# Mutating a nanobody against ParE

The target is the plasmid stabilization protein ParE from Pseudomonadaceae.

Target sequence: MLTIALTDKAQSDLEGIHEYYATICGSVVANRIVIDVLGELESLRTFSGLGRRSEFPGVRELVLGRYPYAAPYRVKGDQVQVLRVLHHSMDR

Starting nanobody, numbered sequentially along the chain: QVQLVESGGSLVQPGGSLRLSCAASGRYSLIRVSGWFRQAPGKEREFVAAIKLAGGSTNYADSAKGRFTLSRDNTKNTVYLQMNSLKPDDTAVYYCAALVFSTGIRDPDRYHYWGQGTQVTVSS

The predicted pose of the binder on its target:
Amino acid sequence: MLTIALTDKAQSDLEGIHEYYATICGSVVANRIVIDVLGELESLRTFSGLGRRSEFPGVRELVLGRYPYAAPYRVKGDQVQVLRVLHHSMDR
Amino acid sequence: QVQLVESGGSLVQPGGSLRLSCAASGRYSLIRVSGWFRQAPGKEREFVAAIKLAGGSTNYADSAKGRFTLSRDNTKNTVYLQMNSLKPDDTAVYYCAALVFSTGIRDPDRYHYWGQGTQVTVSS
């Protein structure tokens, strides 16, 4: 099982998600969403190939199932590094 | 996914000491802050102390400064609150909590995971 870490940028992205939902739905809902997002990211410790390949070599992208976010990540040694947590593009 | 279990709450005389423990289990690797809050009957839950797990930086409520000390044992995923010079005003249920962010550490509404609480009673 791999370790998992969020970059400073991914951490900031997650805090922005919290702030957004806290404003529109209150802190209880925002906390639950953050917990749910972290739970989906934790699956990469066991299933690091779960995300789809991206245009960047060595970077995969996990499309979250419960919320409209995607998380580019890479595996470096024994660690999954989550690079960002971004609102999924609706251009497709 | 993170479970927090407090222990160590007891009845003590004024001026006494207690050490509370908060044992964490589950997916603890993404937790950034461990905090202690307390709630006395008829009052709102208030901040007591917090420790940032990276670097070990601590923050104390004014009521706790000089009397309470946070420490941790990373090998056991356990945080300790040493409480000295206890006063009747310290009587409360003490809760440990975990935060996945490094800001907002004094705000109970920011914390994601909570223990069930441990009762501390300071009485003659």

Nothing here was measured in the lab; every structure and every outcome is a computed prediction.

## CDR3 position 100

For the binder carrying V100M, the predicted association with the target is disfavored relative to the starting sequence, our initial working design. V100, in CDR3, makes a backbone hydrogen bond to target Q11 and packs against target L38. Methionine keeps both, so the contacts do not explain the drop. Valine stays.

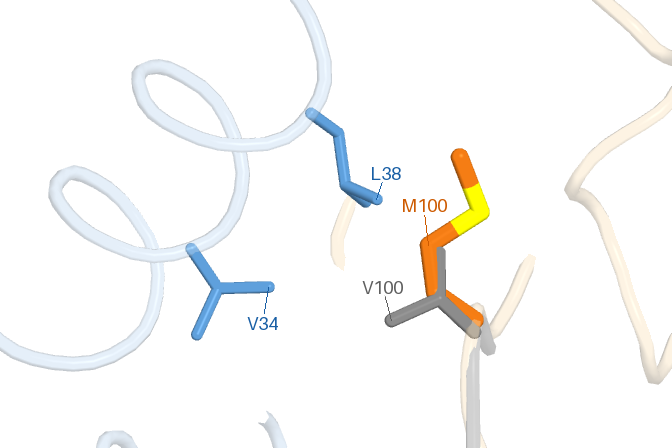
V100M near target V34 and L38, with the old side chain in gray, the new one in orange and target residues in blue. In every panel, a dashed line is a polar contact in that particular model; a bond that most other predictions lack is treated as absent in the text.

Bearing V100I instead, the binder is predicted to bind less strongly. Isoleucine reaches target V34 as well as L38, but the backbone bond to Q11 disappears, and binder R27 comes up against the like charge of target R45. Both larger hydrophobic residues fall short, which suggests a site sized for valine, and V100 is kept.

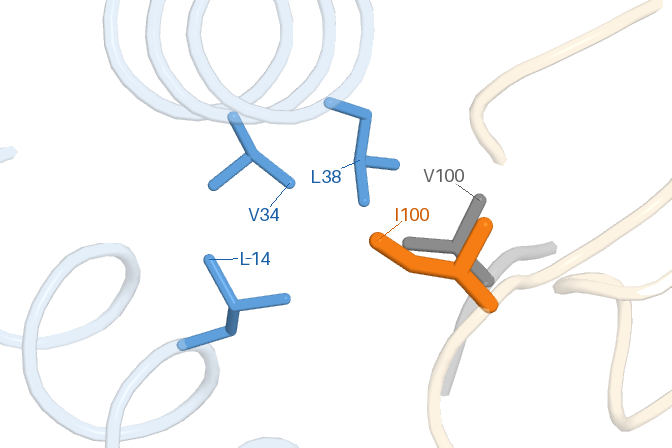
V100I with target L14, V34 and L38.

## CDR1 and the far end of CDR3

Versus the working design, the variant with S29L and H112Y is predicted to be a far weaker binder. S29, in CDR1, only grazes target I4 and E42, while H112, in CDR3, rests on the target helix bearing N31, V34 and I35. The variant cannot be placed on the target with confidence, so there are no new contacts to read and no way to apportion blame. Neither mutation is taken up.

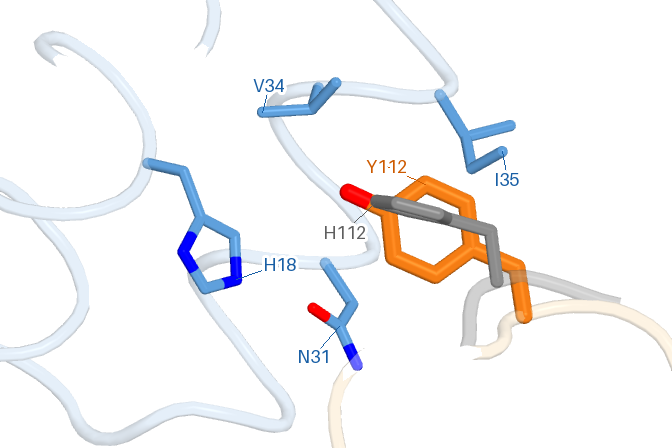
H112Y with target H18, N31, V34 and I35.

With R32S in CDR1, the computed association is less favorable. The binder's R32 lies against target Q11 and hydrogen bonds to it, whereas serine hardly reaches it. The long arginine side chain seems to be what spans this gap, and it stays.

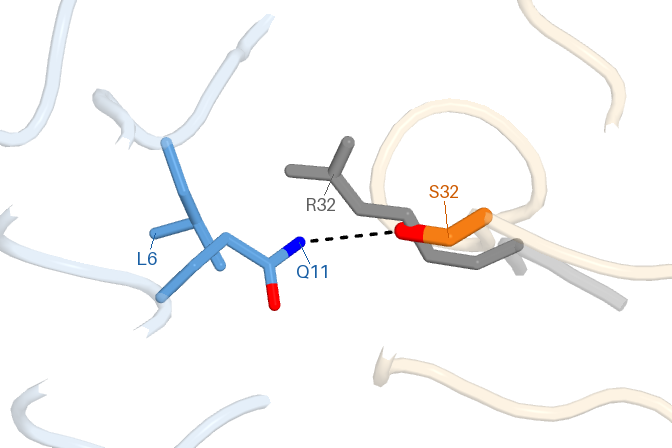
R32S with target L6 and Q11.

Bearing R32T and R110T together, the binder is expected to bind far less strongly. Each arginine packs against and hydrogen bonds to a target residue, R32 to Q11 and R110, in CDR3, to H18. With two short threonines, no reliable binding pose emerges. Losing both polar anchors is a plausible cause, though their shares cannot be separated, and both arginines remain.

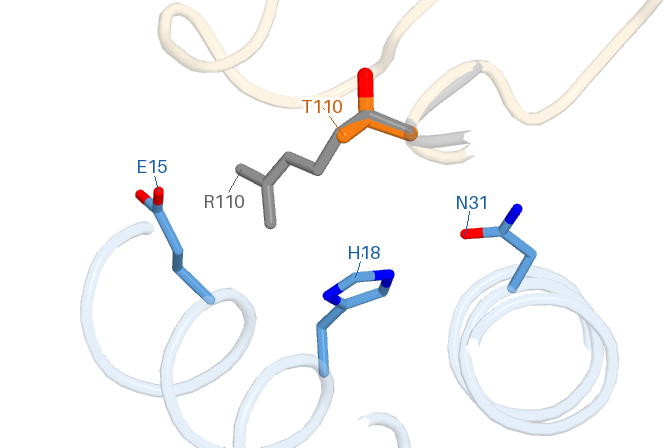
R110T near target E15, H18 and N31, with the variant laid onto the earlier design's pose.

The D109M variant is predicted to be about as good a binder as the working design. This CDR3 residue hydrogen bonds to target N31 through the backbone, and methionine preserves that bond while adding some packing on target S27. A main-chain contact can survive a very different side chain, which probably explains the tolerance. Aspartate is retained.

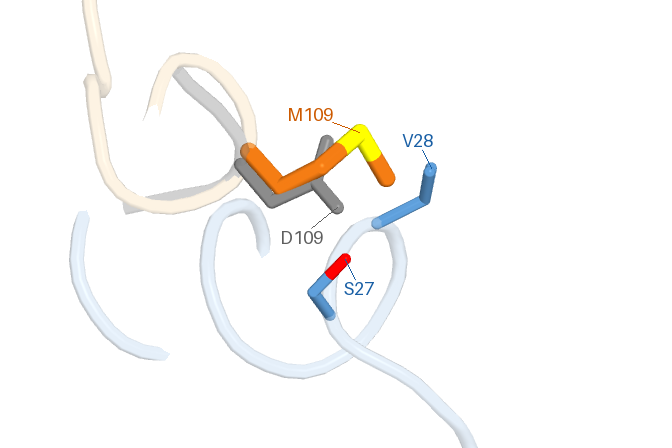
D109M with target S27 and V28.

## Position 30 and the hydrophobic patch

For the binder carrying L30F and F101L, the predicted association is favored over the working design. In CDR1, L30 sits on target strand residues I4 and L6 and on helix residue E42. Phenylalanine keeps these and extends to L38, as though the larger ring bridges strand and helix more fully. In CDR3, leucine at 101 holds on to target L14, E15 and H18 but gives up V34.

The neighbors adjust too. Binder S102 gains backbone and side-chain hydrogen bonds to target E15, while binder R110 loses its hydrogen bond to H18, H112 leaves V34, and R27 approaches the positive charge of target R45. The gain belongs to the pair of mutations, and both enter the working design.

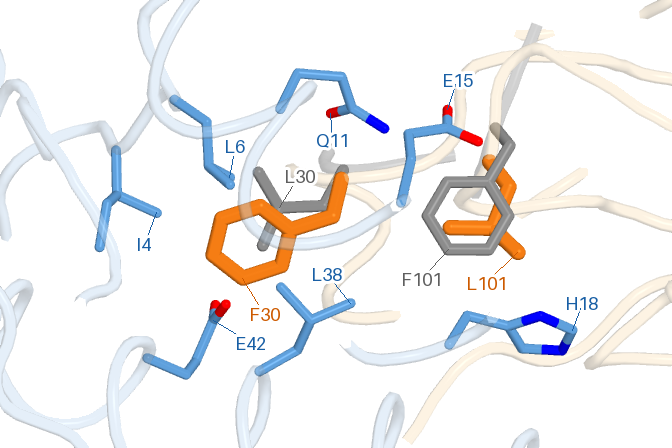
L30F and F101L with target I4, L6, Q11, E15, H18, L38 and E42.

With F30L and R32Q, the binder is modelled as binding far less strongly. The restored leucine covers target I4, L6 and L38 but misses E42. Glutamine barely brushes target Q11, against which the arginine was still packed. Two neighboring CDR1 contacts thin out at once, and either could matter. The variant is dropped.

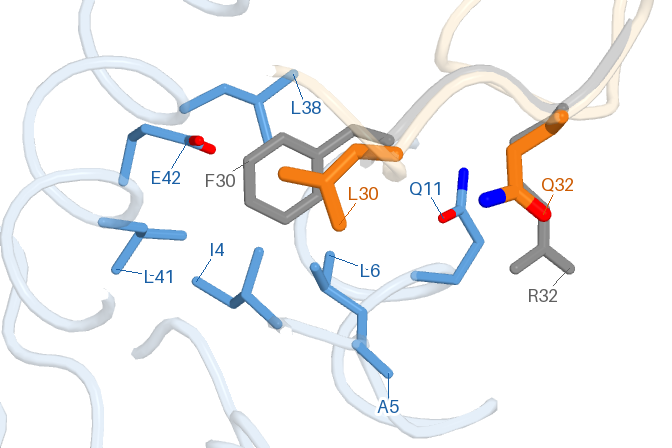
F30L and R32Q with target I4, A5, L6, Q11, L38, L41 and E42.

Versus the working design, the variant combining F30L and D109E is also predicted to be much the weaker binder. This time leucine touches target L38 and E42 and loses the strand residues I4 and L6. Glutamate keeps the backbone bond to target N31 and adds a hydrogen bond to S27. Since position 109 tolerated methionine, suspicion falls mainly on the missing ring, although glutamate is not tried alone. Neither change is kept.

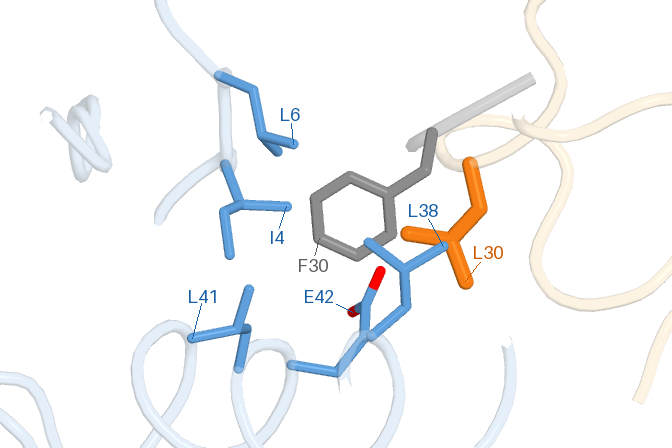
F30L with target I4, L6, L38, L41 and E42.

Pairing F30L with R32F leaves the computed association strongly disfavored. Leucine now contacts only target I4. Phenylalanine at 32 packs on target Q11, though its ring has no polar group to offer the amide, and binder T103 gains packing and a backbone hydrogen bond with target E15. Each return to leucine has come with a second mutation, but the shared large loss suggests that F30 holds this patch together. The working design is unchanged.

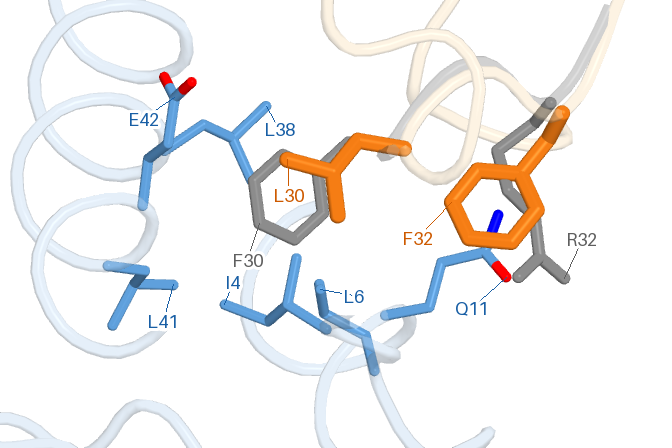
F30L and R32F with target I4, L6, Q11, L38, L41 and E42.

## CDR3 against the helix from D8 to E15

Bearing S102R, the binder is predicted to bind more strongly. Serine hydrogen bonds only to target E15. Arginine keeps the backbone bond there, forms salt bridges with both D8 and E15, hydrogen bonds to S12, and lies along Q11 and E15. Binder T103 loses a hydrogen bond to E15, apparently a small price. A long, positively charged side chain suits a helix face with acids two turns apart, and as a lone mutation S102R can take the credit. It is carried forward.

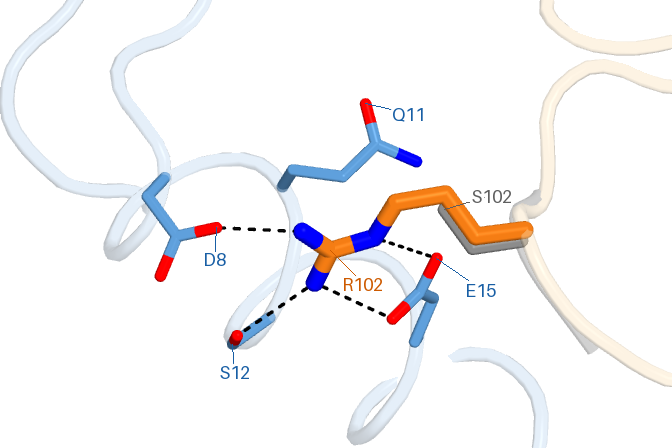
S102R with target D8, Q11, S12 and E15.

## The flanks of the interface

The variant with F30M and Y113H is expected to be a weaker binder than the working design. Methionine covers target I4, L6 and L38, as phenylalanine does, and also touches E42, which the ring misses in the current model. At the end of CDR3, Y113 packs on target I35, but the smaller, more polar histidine hardly meets it. The cost could come from that lost packing or from trading a rigid ring for a flexible chain at 30. Both aromatics stay.

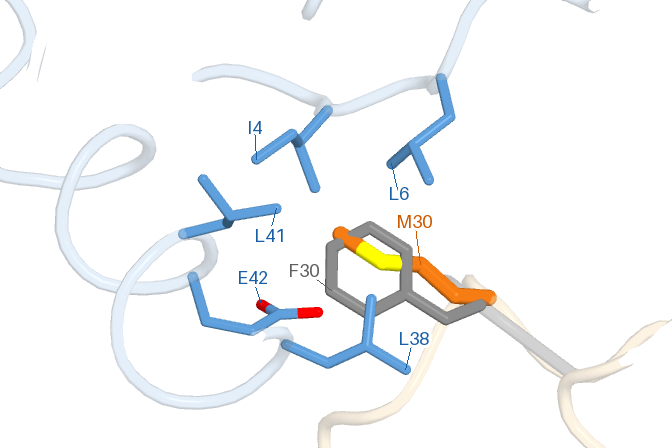
F30M with target I4, L6, L38, L41 and E42.

For the binder carrying G55D and H112Y, the modelled association is favored over the working design. Position 55, in CDR2, makes no stable target contact as either glycine or aspartate. Tyrosine at 112 packs on target N31 and I35, just as histidine does. Its larger ring may cover them better, or the aspartate may act indirectly; the contacts do not say. Both are carried forward. H112Y was also in the earlier, much weaker variant with S29L, so that result evidently depended on its partner mutation or on the surrounding sequence.

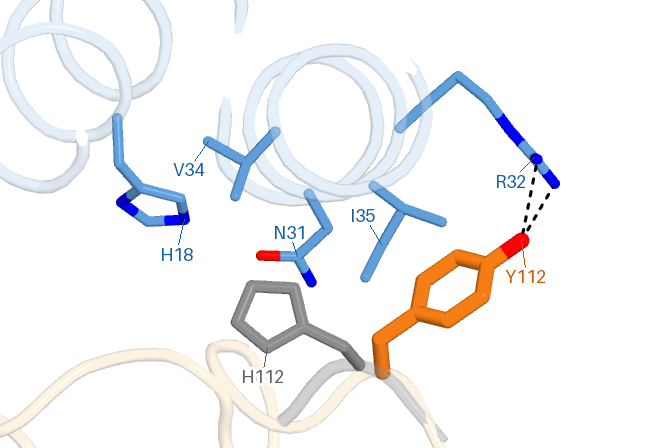
H112Y with target H18, N31, R32, V34 and I35.

With S29V, the binder's predicted binding strength is essentially unchanged. Serine skims target I4, E42 and R45 at the edge of the site. Valine settles onto I4, and binder R27 gains a salt bridge with target E42. Both look useful yet bring no clear advantage, perhaps because contacts at an exposed rim count for little. Serine is kept.

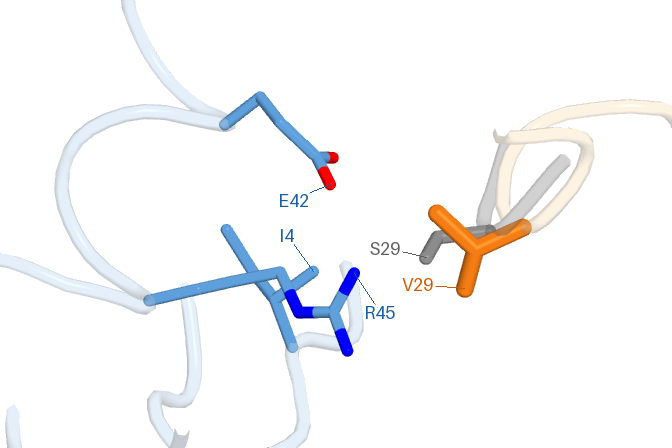
S29V with target I4, E42 and R45.

Versus the working design, the variant with R110I and Y112F is predicted to be the weaker binder. Isoleucine packs on target H18, as arginine does. Phenylalanine keeps target N31 and I35 and adds H18 and V34, while binder V100 loses its contact with I35. Broader packing at 112 does not make the pair better. Removing a charge and a hydroxyl beside polar target residues may be the cost, but the two effects cannot be separated. Neither mutation is adopted.

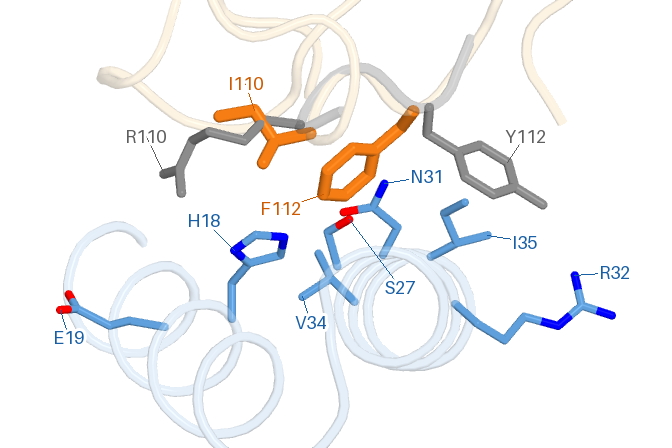
Y112F and R110I with target H18, E19, S27, N31, R32, V34 and I35.

With L101T and Y112R, the computed association is heavily disfavored. Threonine still touches target E15 and H18, but offers less nonpolar surface than leucine. Arginine at 112 keeps target I35, loses N31, and puts a charge beside a hydrophobic side chain. Either change could weaken the packing of CDR3, and the variant is set aside.

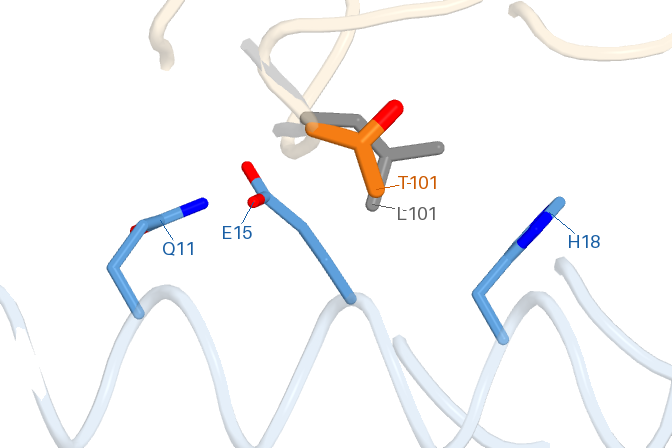
L101T with target Q11, E15 and H18.

## The whole interface

The best design overall carries L30F, G55D, F101L, S102R and H112Y. It is predicted to bind far better than the starting nanobody, with a confidently modelled interface.

Final sequence: QVQLVESGGSLVQPGGSLRLSCAASGRYSFIRVSGWFRQAPGKEREFVAAIKLADGSTNYADSAKGRFTLSRDNTKNTVYLQMNSLKPDDTAVYYCAALVLRTGIRDPDRYYYWGQGTQVTVSS

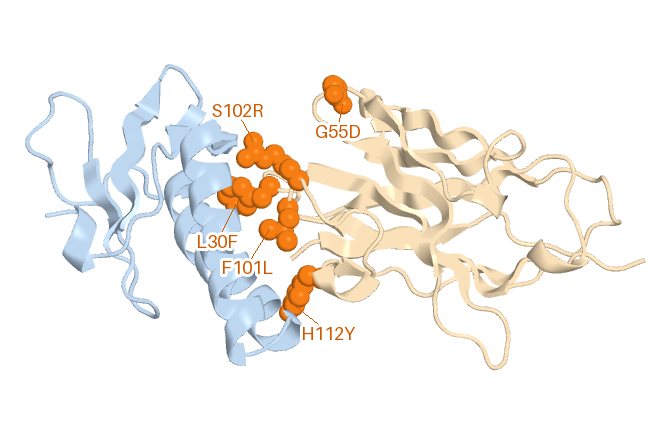
The final complex, with the target in pale blue, the binder in pale orange and the side chains that differ from the start as orange spheres.

The predictions favor a binder that covers ParE's hydrophobic patch and complements the acidic helix beside it. The clearest single gain is arginine at binder position 102, pairing with target D8 and E15. Phenylalanine is preferred at 30, spanning target I4, L6, L38 and E42, though that evidence comes from paired mutations. Position 100 favors a compact valine against target L38, with its backbone bonded to Q11, and position 32 favors an arginine long enough to reach Q11 too.

Around this core, the favored design has L101 on target E15 and H18, R110 on H18, and tyrosines at 112 and 113 over I35, with Y112 also on N31. These choices, like D55, are supported only in combination. Position 109 works through its backbone and accepts methionine, and 29 accepts valine.

The predictions argue against enlarging V100, shortening the binder's R32, or replacing the ring at 30 with an aliphatic chain. They also disfavor the combinations that strip the arginine from 110, put histidine at 113, or pair threonine at 101 with a charge at 112.